# Shaping a nanobody against a HigA antidote protein

Our target is a bacterial addiction module antidote protein of the HigA family: MKKLKPVSPGELLLEEFLKPMAISRYRLAKEIEVPAQRIGDIVAGKRGVSADTDLRLCRFFGLSNGYWLRAQAAHDSELAERALGAQLQRIRPWSARPAPLAPRPKNTSLLRLNRHD

Our starting binder is a nanobody: QVQLVESGGGLVQPGGSLRLSCVASGFTLSSGSFKAVGWFRQAPGKEREGLSLILLNNGGFTSYSDSVKGRFTISRDNAKNTVYLQMNSLKPEDTAVYYCVAMEVLGLRVNYYWGQGTQVTVSS

Computed backbone of the complex, before any changes:
């Protein structure tokens, strides 16, 4: 197998929350007051998670706000990184540029929240 | 260390009742990083089946699979750090090992902790 696909927020919702706890997509949609189609589309990967939907899911499951948005950002960033490949290497990092007005640029890279399976 | 210990299984006739207990240690059923406790079962040669859950957050939401809805009831006693599964109107197809399962969420990670299981046998 080439590489495992990154986990989408829909896959996270289905496989780590709904299935193990026997919560149907319909029941979840009812409890968080969204159309059932929205949950189905998110689970199928056809729809992203909006801030509105994130807040509703987090309220229901007792998660910190932004949980689903952070999962989505991790997923989308990993896919983009794989798709861009060598194109990213042509971009020179800030620290290689001519001397700026400010002191040595701080390393602004952030740890990805999780890259593990 | 997190532990879940199930008890209350046994042999029962069709139509009978059992109450399973799941005593938790290493965390409390009150709010924190643990978000849910649920019950699963696995019959020989079958995949694990999720039966019921209770959310540990405010409100105490419960859910049931169609196979047990109306017959099984999940509840908890926070003072005893225990989750219960009341099983009524038992059928032979309910024969399985029953597991208590807790869900912990830390950052984006979801961890499940399983008990060792308790056998339920429904037979005449």
């Amino acid at each position: 197998m080439k590489k495992l696909k990154p986990v989408s927020p829909g896959e996270l919702l289905l496989e780590e929350f709904l299935k193990p706890m026997a919560i149907s997509r319909y029941r979840l949609a009812k409890e968080i007051e969204v159309p059932a189609q929205r949950i189905g589309d998110i689970v199928a990967g056809k729809r992203g998670v909006s801030a509105d939907t994130d807040l509703r899911l987090c309220r229901f499951f007792g998660l910190s706000n932004g949980y689903w948005l952070r999962a989505q950002a991790a997923h989308d960033s990993e896919l983009a990184e794989r798709a861009l490949g060598a194109q990213l290497q042509r971009i020179r990092p800030w620290s290689a540029r001519p001397a700026p007005l400010a002191p040595r640029p701080k390393n602004t890279s952030l740890l990805r929240l999780n890259r593990h399976d | 260390q997190v532990q879940l210990v199930e008890s209350g299984g046994g042999l029962v006739q069709p139509g009978g009742s059992l109450r399973l207990s799941c005593v938790a240690s290493g965390f409390t059923l009150s709010s924190g990083s643990f978000k849910a406790v649920g019950w699963f079962r696995q019959a020989p040669g079958k995949e694990r089946e999720g039966l019921s859950l209770i959310l540990l957050n405010n409100g105490g939401f419960t859910s049931y699979s169609d196979s047990v809805k109306g017959r099984f009831t999940i509840s908890r006693d926070n003072a005893k750090n225990t989750v219960y599964l009341q099983m009524n109107s038992l059928k032979p197809e309910d024969t399985a090992v029953y597991y208590c399962v807790a869900m912990e969420v830390l950052g984006l990670r979801v961890n499940y902790y399983w008990g060792q299981g308790t056998q339920v046998t429904v037979s005449s």

The site is mostly helical. Target F17, P20, M21, F60, L63 and Y67 offer nonpolar surface, while E15, E16, R27 and E31 bring charge. We number each chain sequentially, without an antibody scheme, and every mutation is in the binder. All the structures and binding outcomes are computed predictions, not measurements.

## 1. Y112D

We begin in CDR3, where Y112 hydrogen-bonds to the backbone of target E16 and rests against E16 and P20. Predicted affinity for Y112D is severely compromised. No reliable pose emerges, but aspartate may be repelled by the target's glutamate.

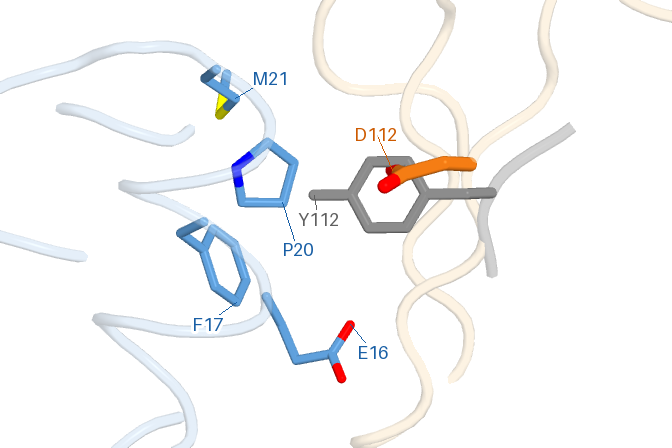
Y112D near target E16 and P20, with the old side chain gray, the new one orange and target residues blue. The close-ups each come from a single predicted structure, whose polar contacts are dashed; only those that persist from model to model count as bonds in the text.

## 2. Y112I

Now isoleucine replaces that tyrosine beside target E16 and P20. The predicted outcome is a large loss of affinity. I112 makes no lasting contact, probably because it is too short and cannot hydrogen-bond through its side chain.

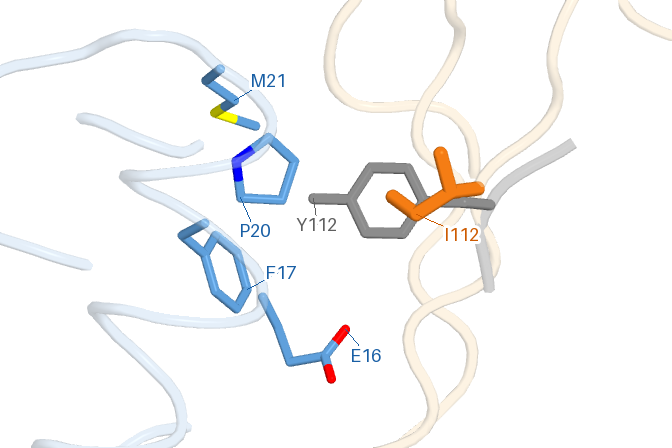
Y112I beside target E16 and P20.

## 3. Y112R

Next, arginine takes the tyrosine's place by target E16 and P20. The outcome is a predicted gain in binding, and Y112R becomes the current lead. Arginine keeps the backbone hydrogen bond and the P20 contact, and adds a salt bridge to E16. Reach and complementary charge seem to pay, although binder L53 loses target I23.

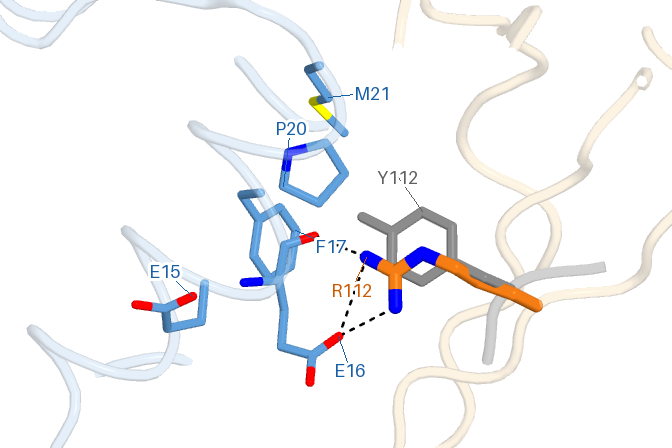
Y112R with target E15, E16 and P20.

## 4. L55Y

In CDR2, L55 nestles against target M21, F60 and F61. The L55Y variant is predicted to bind far less tightly than the current lead. Tyrosine retains only target F61. Binder F61 also loses target I23 and R27, and binder S63 its hydrogen bond to target M21, suggesting that the ring displaces its neighbours.

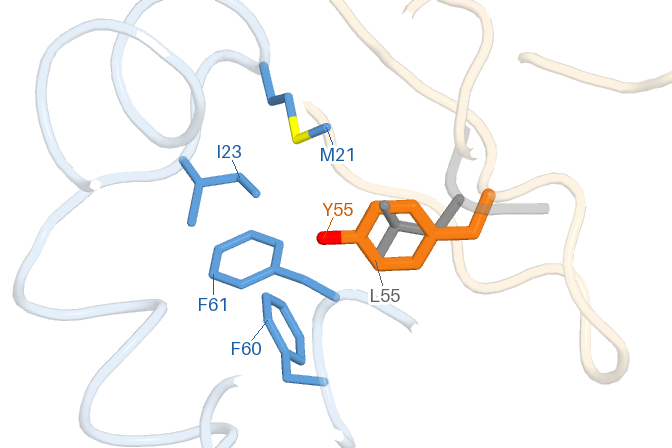
L55Y among target M21, I23, F60 and F61.

## 5. N58L

N58, in CDR2, hydrogen-bonds to the backbone of target F60. Predicted affinity for N58L is essentially unaltered, so we keep asparagine. Leucine finds no stable partner, which suggests that the bond contributes little.

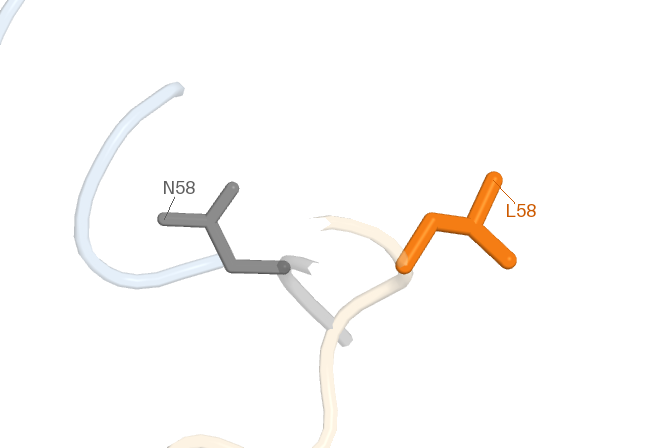
N58L, with the old binder overlaid on the new pose and no target residue close enough to draw.

## 6. F61K

The binder's F61, in CDR2, lies against target I23, R27, E31 and F60. For F61K, the prediction is a gain of affinity, and we carry it forward. Lysine still touches F60 and forms a salt bridge with E31. A flexible cation probably suits this partly charged patch better than a ring does.

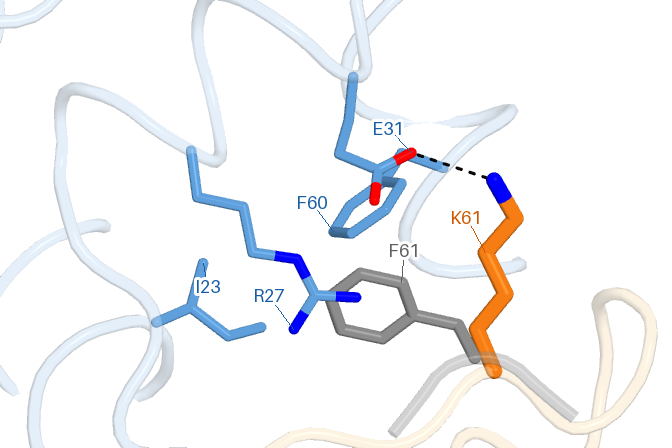
F61K facing target I23, R27, E31 and F60.

## 7. M103F

Back in CDR3, M103 contacts target F17 and M21. The outcome of M103F is a large predicted loss of binding. The ring trades F17 for P20, binder L55 loses target M21, and binder R112 moves its hydrogen bond from the backbone of target E16 to E15. Perhaps a rigid ring fits poorly among these neighbours.

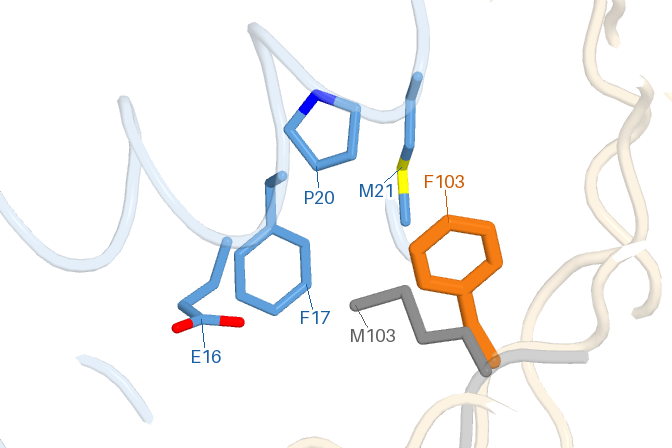
M103F near target F17, P20 and M21.

## 8. L108F

L108, in CDR3, leans on target Y67, R70 and A71, and its backbone hydrogen-bonds to Y67. The L108F variant is expected to bind much less tightly than the current lead. Phenylalanine adds target L12, but the Y67 bond passes to binder G107, and binder S63 and R112 lose hydrogen bonds to the target backbone. The extra bulk may shift the whole binder.

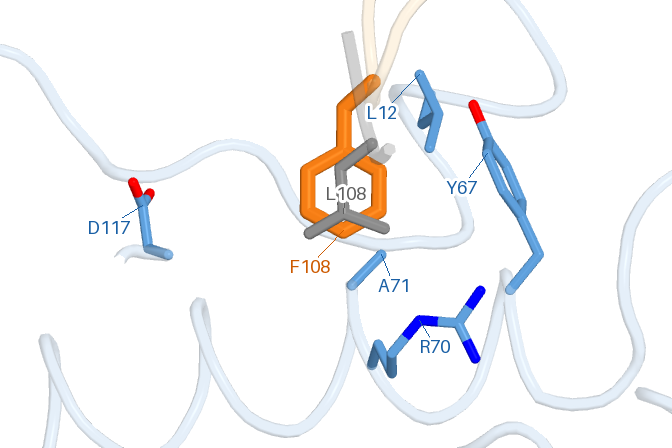
L108F with target L12, Y67, R70 and A71.

## 9. V110A

V110, also in CDR3, sits on target F17. Predicted affinity for V110A is badly compromised. The pose is too uncertain to interpret, though alanine may leave that aromatic surface poorly covered.

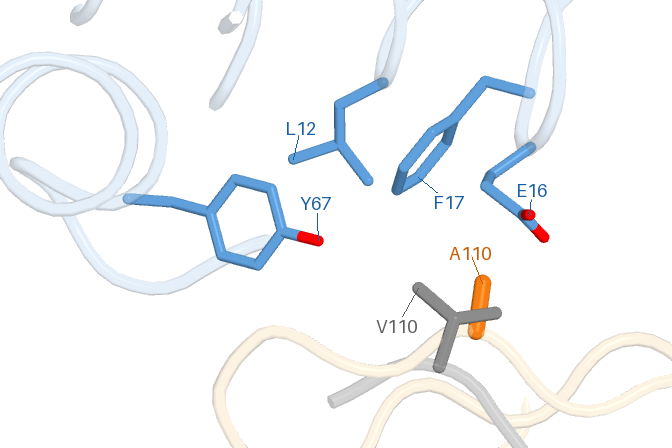
V110A near target E16 and F17.

## 10. A36L/K61P

A36, in CDR1, only grazes target M21, while K61 pairs with target E31 and touches F60. The prediction for A36L/K61P is a large loss of affinity. Leucine now packs against M21, but proline holds no contact. Binder K35 stops packing against target G62, and binder T62 loses its backbone bond to target R27. We might suspect proline, but cannot separate the two mutations.

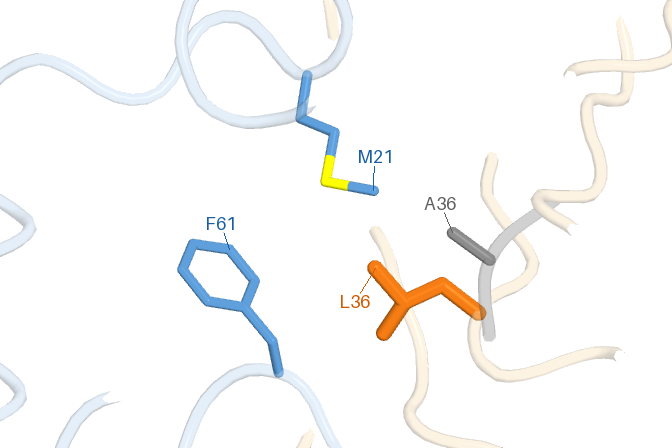
A36L beside target M21 and F61.

## 11. V105L

V105, in CDR3, meets target L63 and Y67. The computed outcome of V105L is a steep loss of binding. Without a trustworthy pose, we have no contacts to explain why so modest a mutation costs so much.

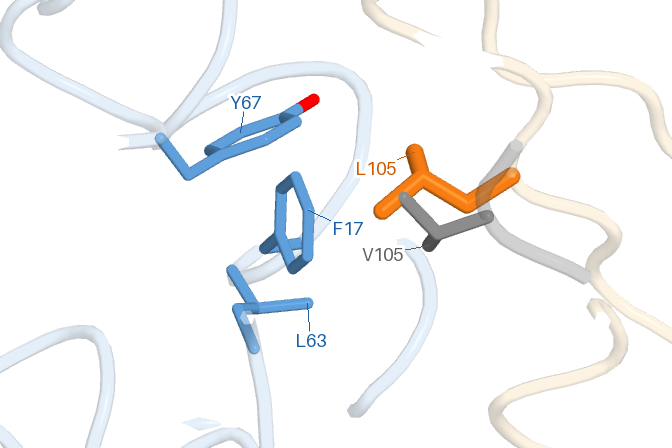
V105L among target F17, L63 and Y67.

## 12. L53A/M103F

L53, in CDR2, touches target M21, and M103 touches target F17 and M21. The L53A/M103F variant is predicted to bind more tightly than the current lead, and replaces it. A53 keeps M21, F103 covers P20 and M21, and binder A36 gains M21. Binder L55 and R112 rearrange as they do with M103F alone.

Remember that M103F alone fares far worse on the same background, so L53A changes the verdict on that ring. Plausibly, the smaller residue makes room for the larger. We have no variant with L53A alone.

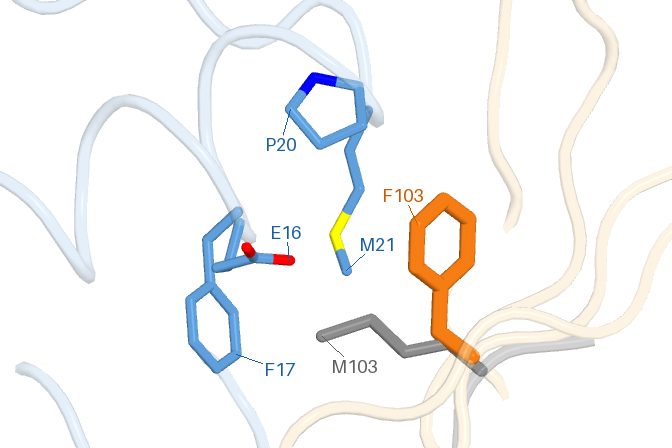
M103F in the paired variant, with target F17, P20 and M21.

## 13. N57F

N57, in CDR2, rests on target G62. Predicted affinity for N57F is about unaltered, and the current lead stands. The ring touches only that same glycine, so its extra surface apparently goes unused.

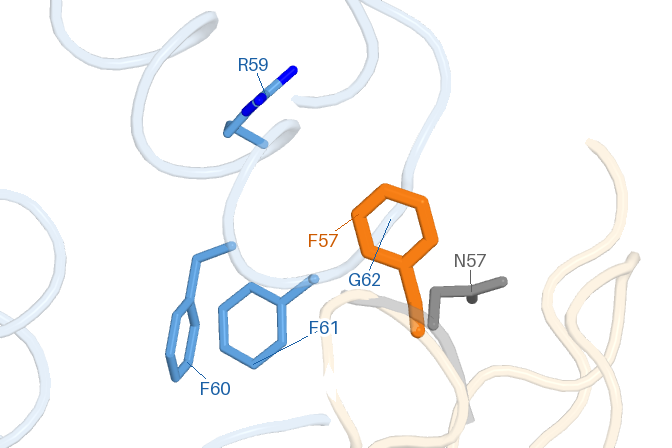
N57F near target R59, F60, F61 and G62.

## 14. N57D

Now aspartate replaces the asparagine against target G62. The predicted outcome is no appreciable change in affinity, so N57 stays. Aspartate merely brushes G62, suggesting that little depends on this contact.

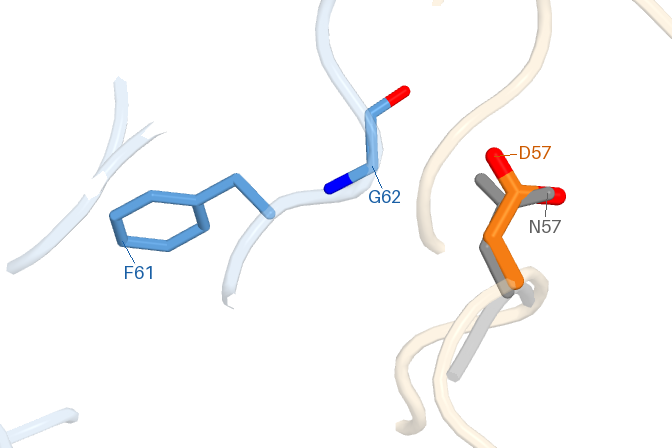
N57D beside target F61 and G62.

## 15. N58P

In the current lead, N58 hydrogen-bonds to the backbones of target R59 and F60. The outcome of N58P is no real change in predicted binding, and we leave it behind. Proline has no persistent contact, but binder N57 picks up a bond to the F60 backbone, which may compensate.

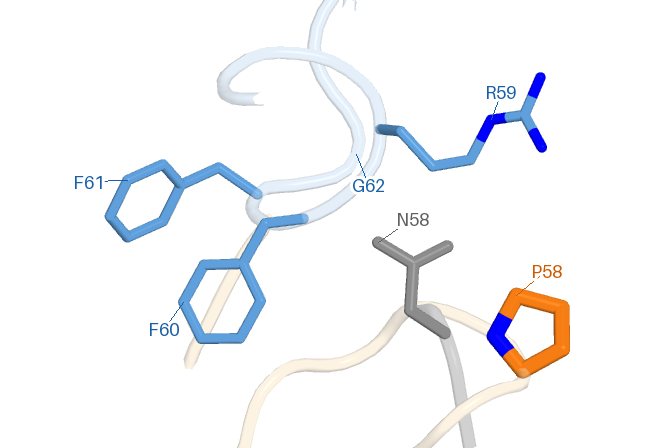
N58P near target R59 and F60.

## 16. V105F

V105 now contacts target F17, L63 and Y67. The V105F variant is predicted to bind less tightly than the current lead. The ring exchanges Y67 for M21, and binder K35 loses target L63. Valine's compact shape may fit best, though size alone cannot explain why leucine, on an earlier lead, costs more.

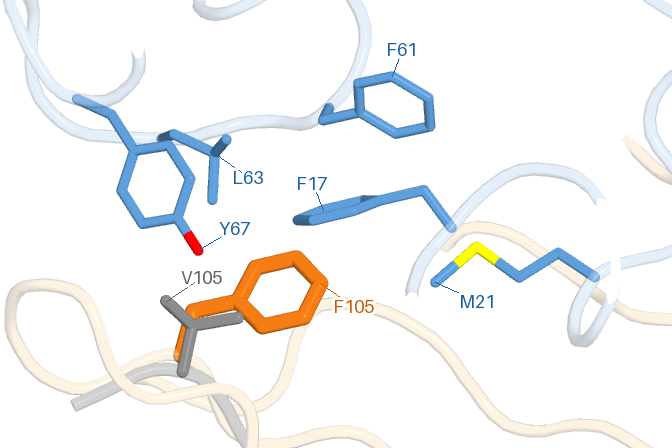
V105F among target F17, M21, L63 and Y67.

## What this target wants

The best design carries L53A/F61K/M103F/Y112R. Its modelled interface is confident, and its predicted binding is far better than the starting design's.

Here is its sequence: QVQLVESGGGLVQPGGSLRLSCVASGFTLSSGSFKAVGWFRQAPGKEREGLSAILLNNGGKTSYSDSVKGRFTISRDNAKNTVYLQMNSLKPEDTAVYYCVAFEVLGLRVNRYWGQGTQVTVSS

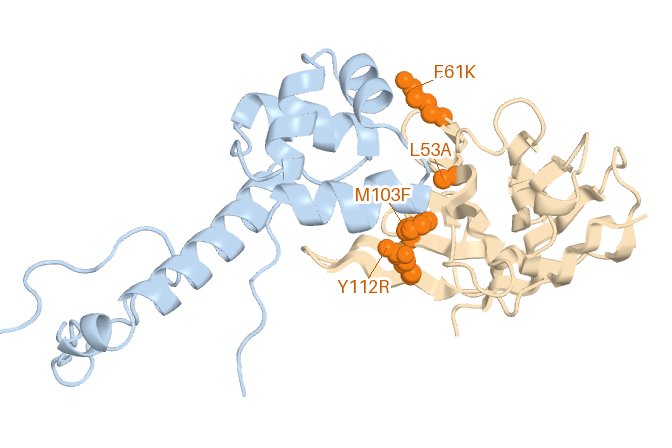
The final complex, with the target pale blue, the binder pale orange and the mutated side chains as orange spheres.

So what do the predictions favor? First, long, positive side chains facing the target's glutamates: binder R112 at E16 and binder K61 at E31. Second, fitted nonpolar packing. Binder F103 covers target P20 and M21, but is favored only alongside the small A53. Binder V105 and V110 cover target F17, binder L108 lies along target Y67, R70 and A71, and binder L55 meets target F60. Binder positions 57 and 58 tolerate the replacements tried.

The predictions argue against aspartate or isoleucine at binder position 112, larger residues at 55, 105 and 108, alanine at 110, and the A36L/K61P pair. They favor matching the target's charges and choosing the sizes of neighbouring nonpolar side chains together.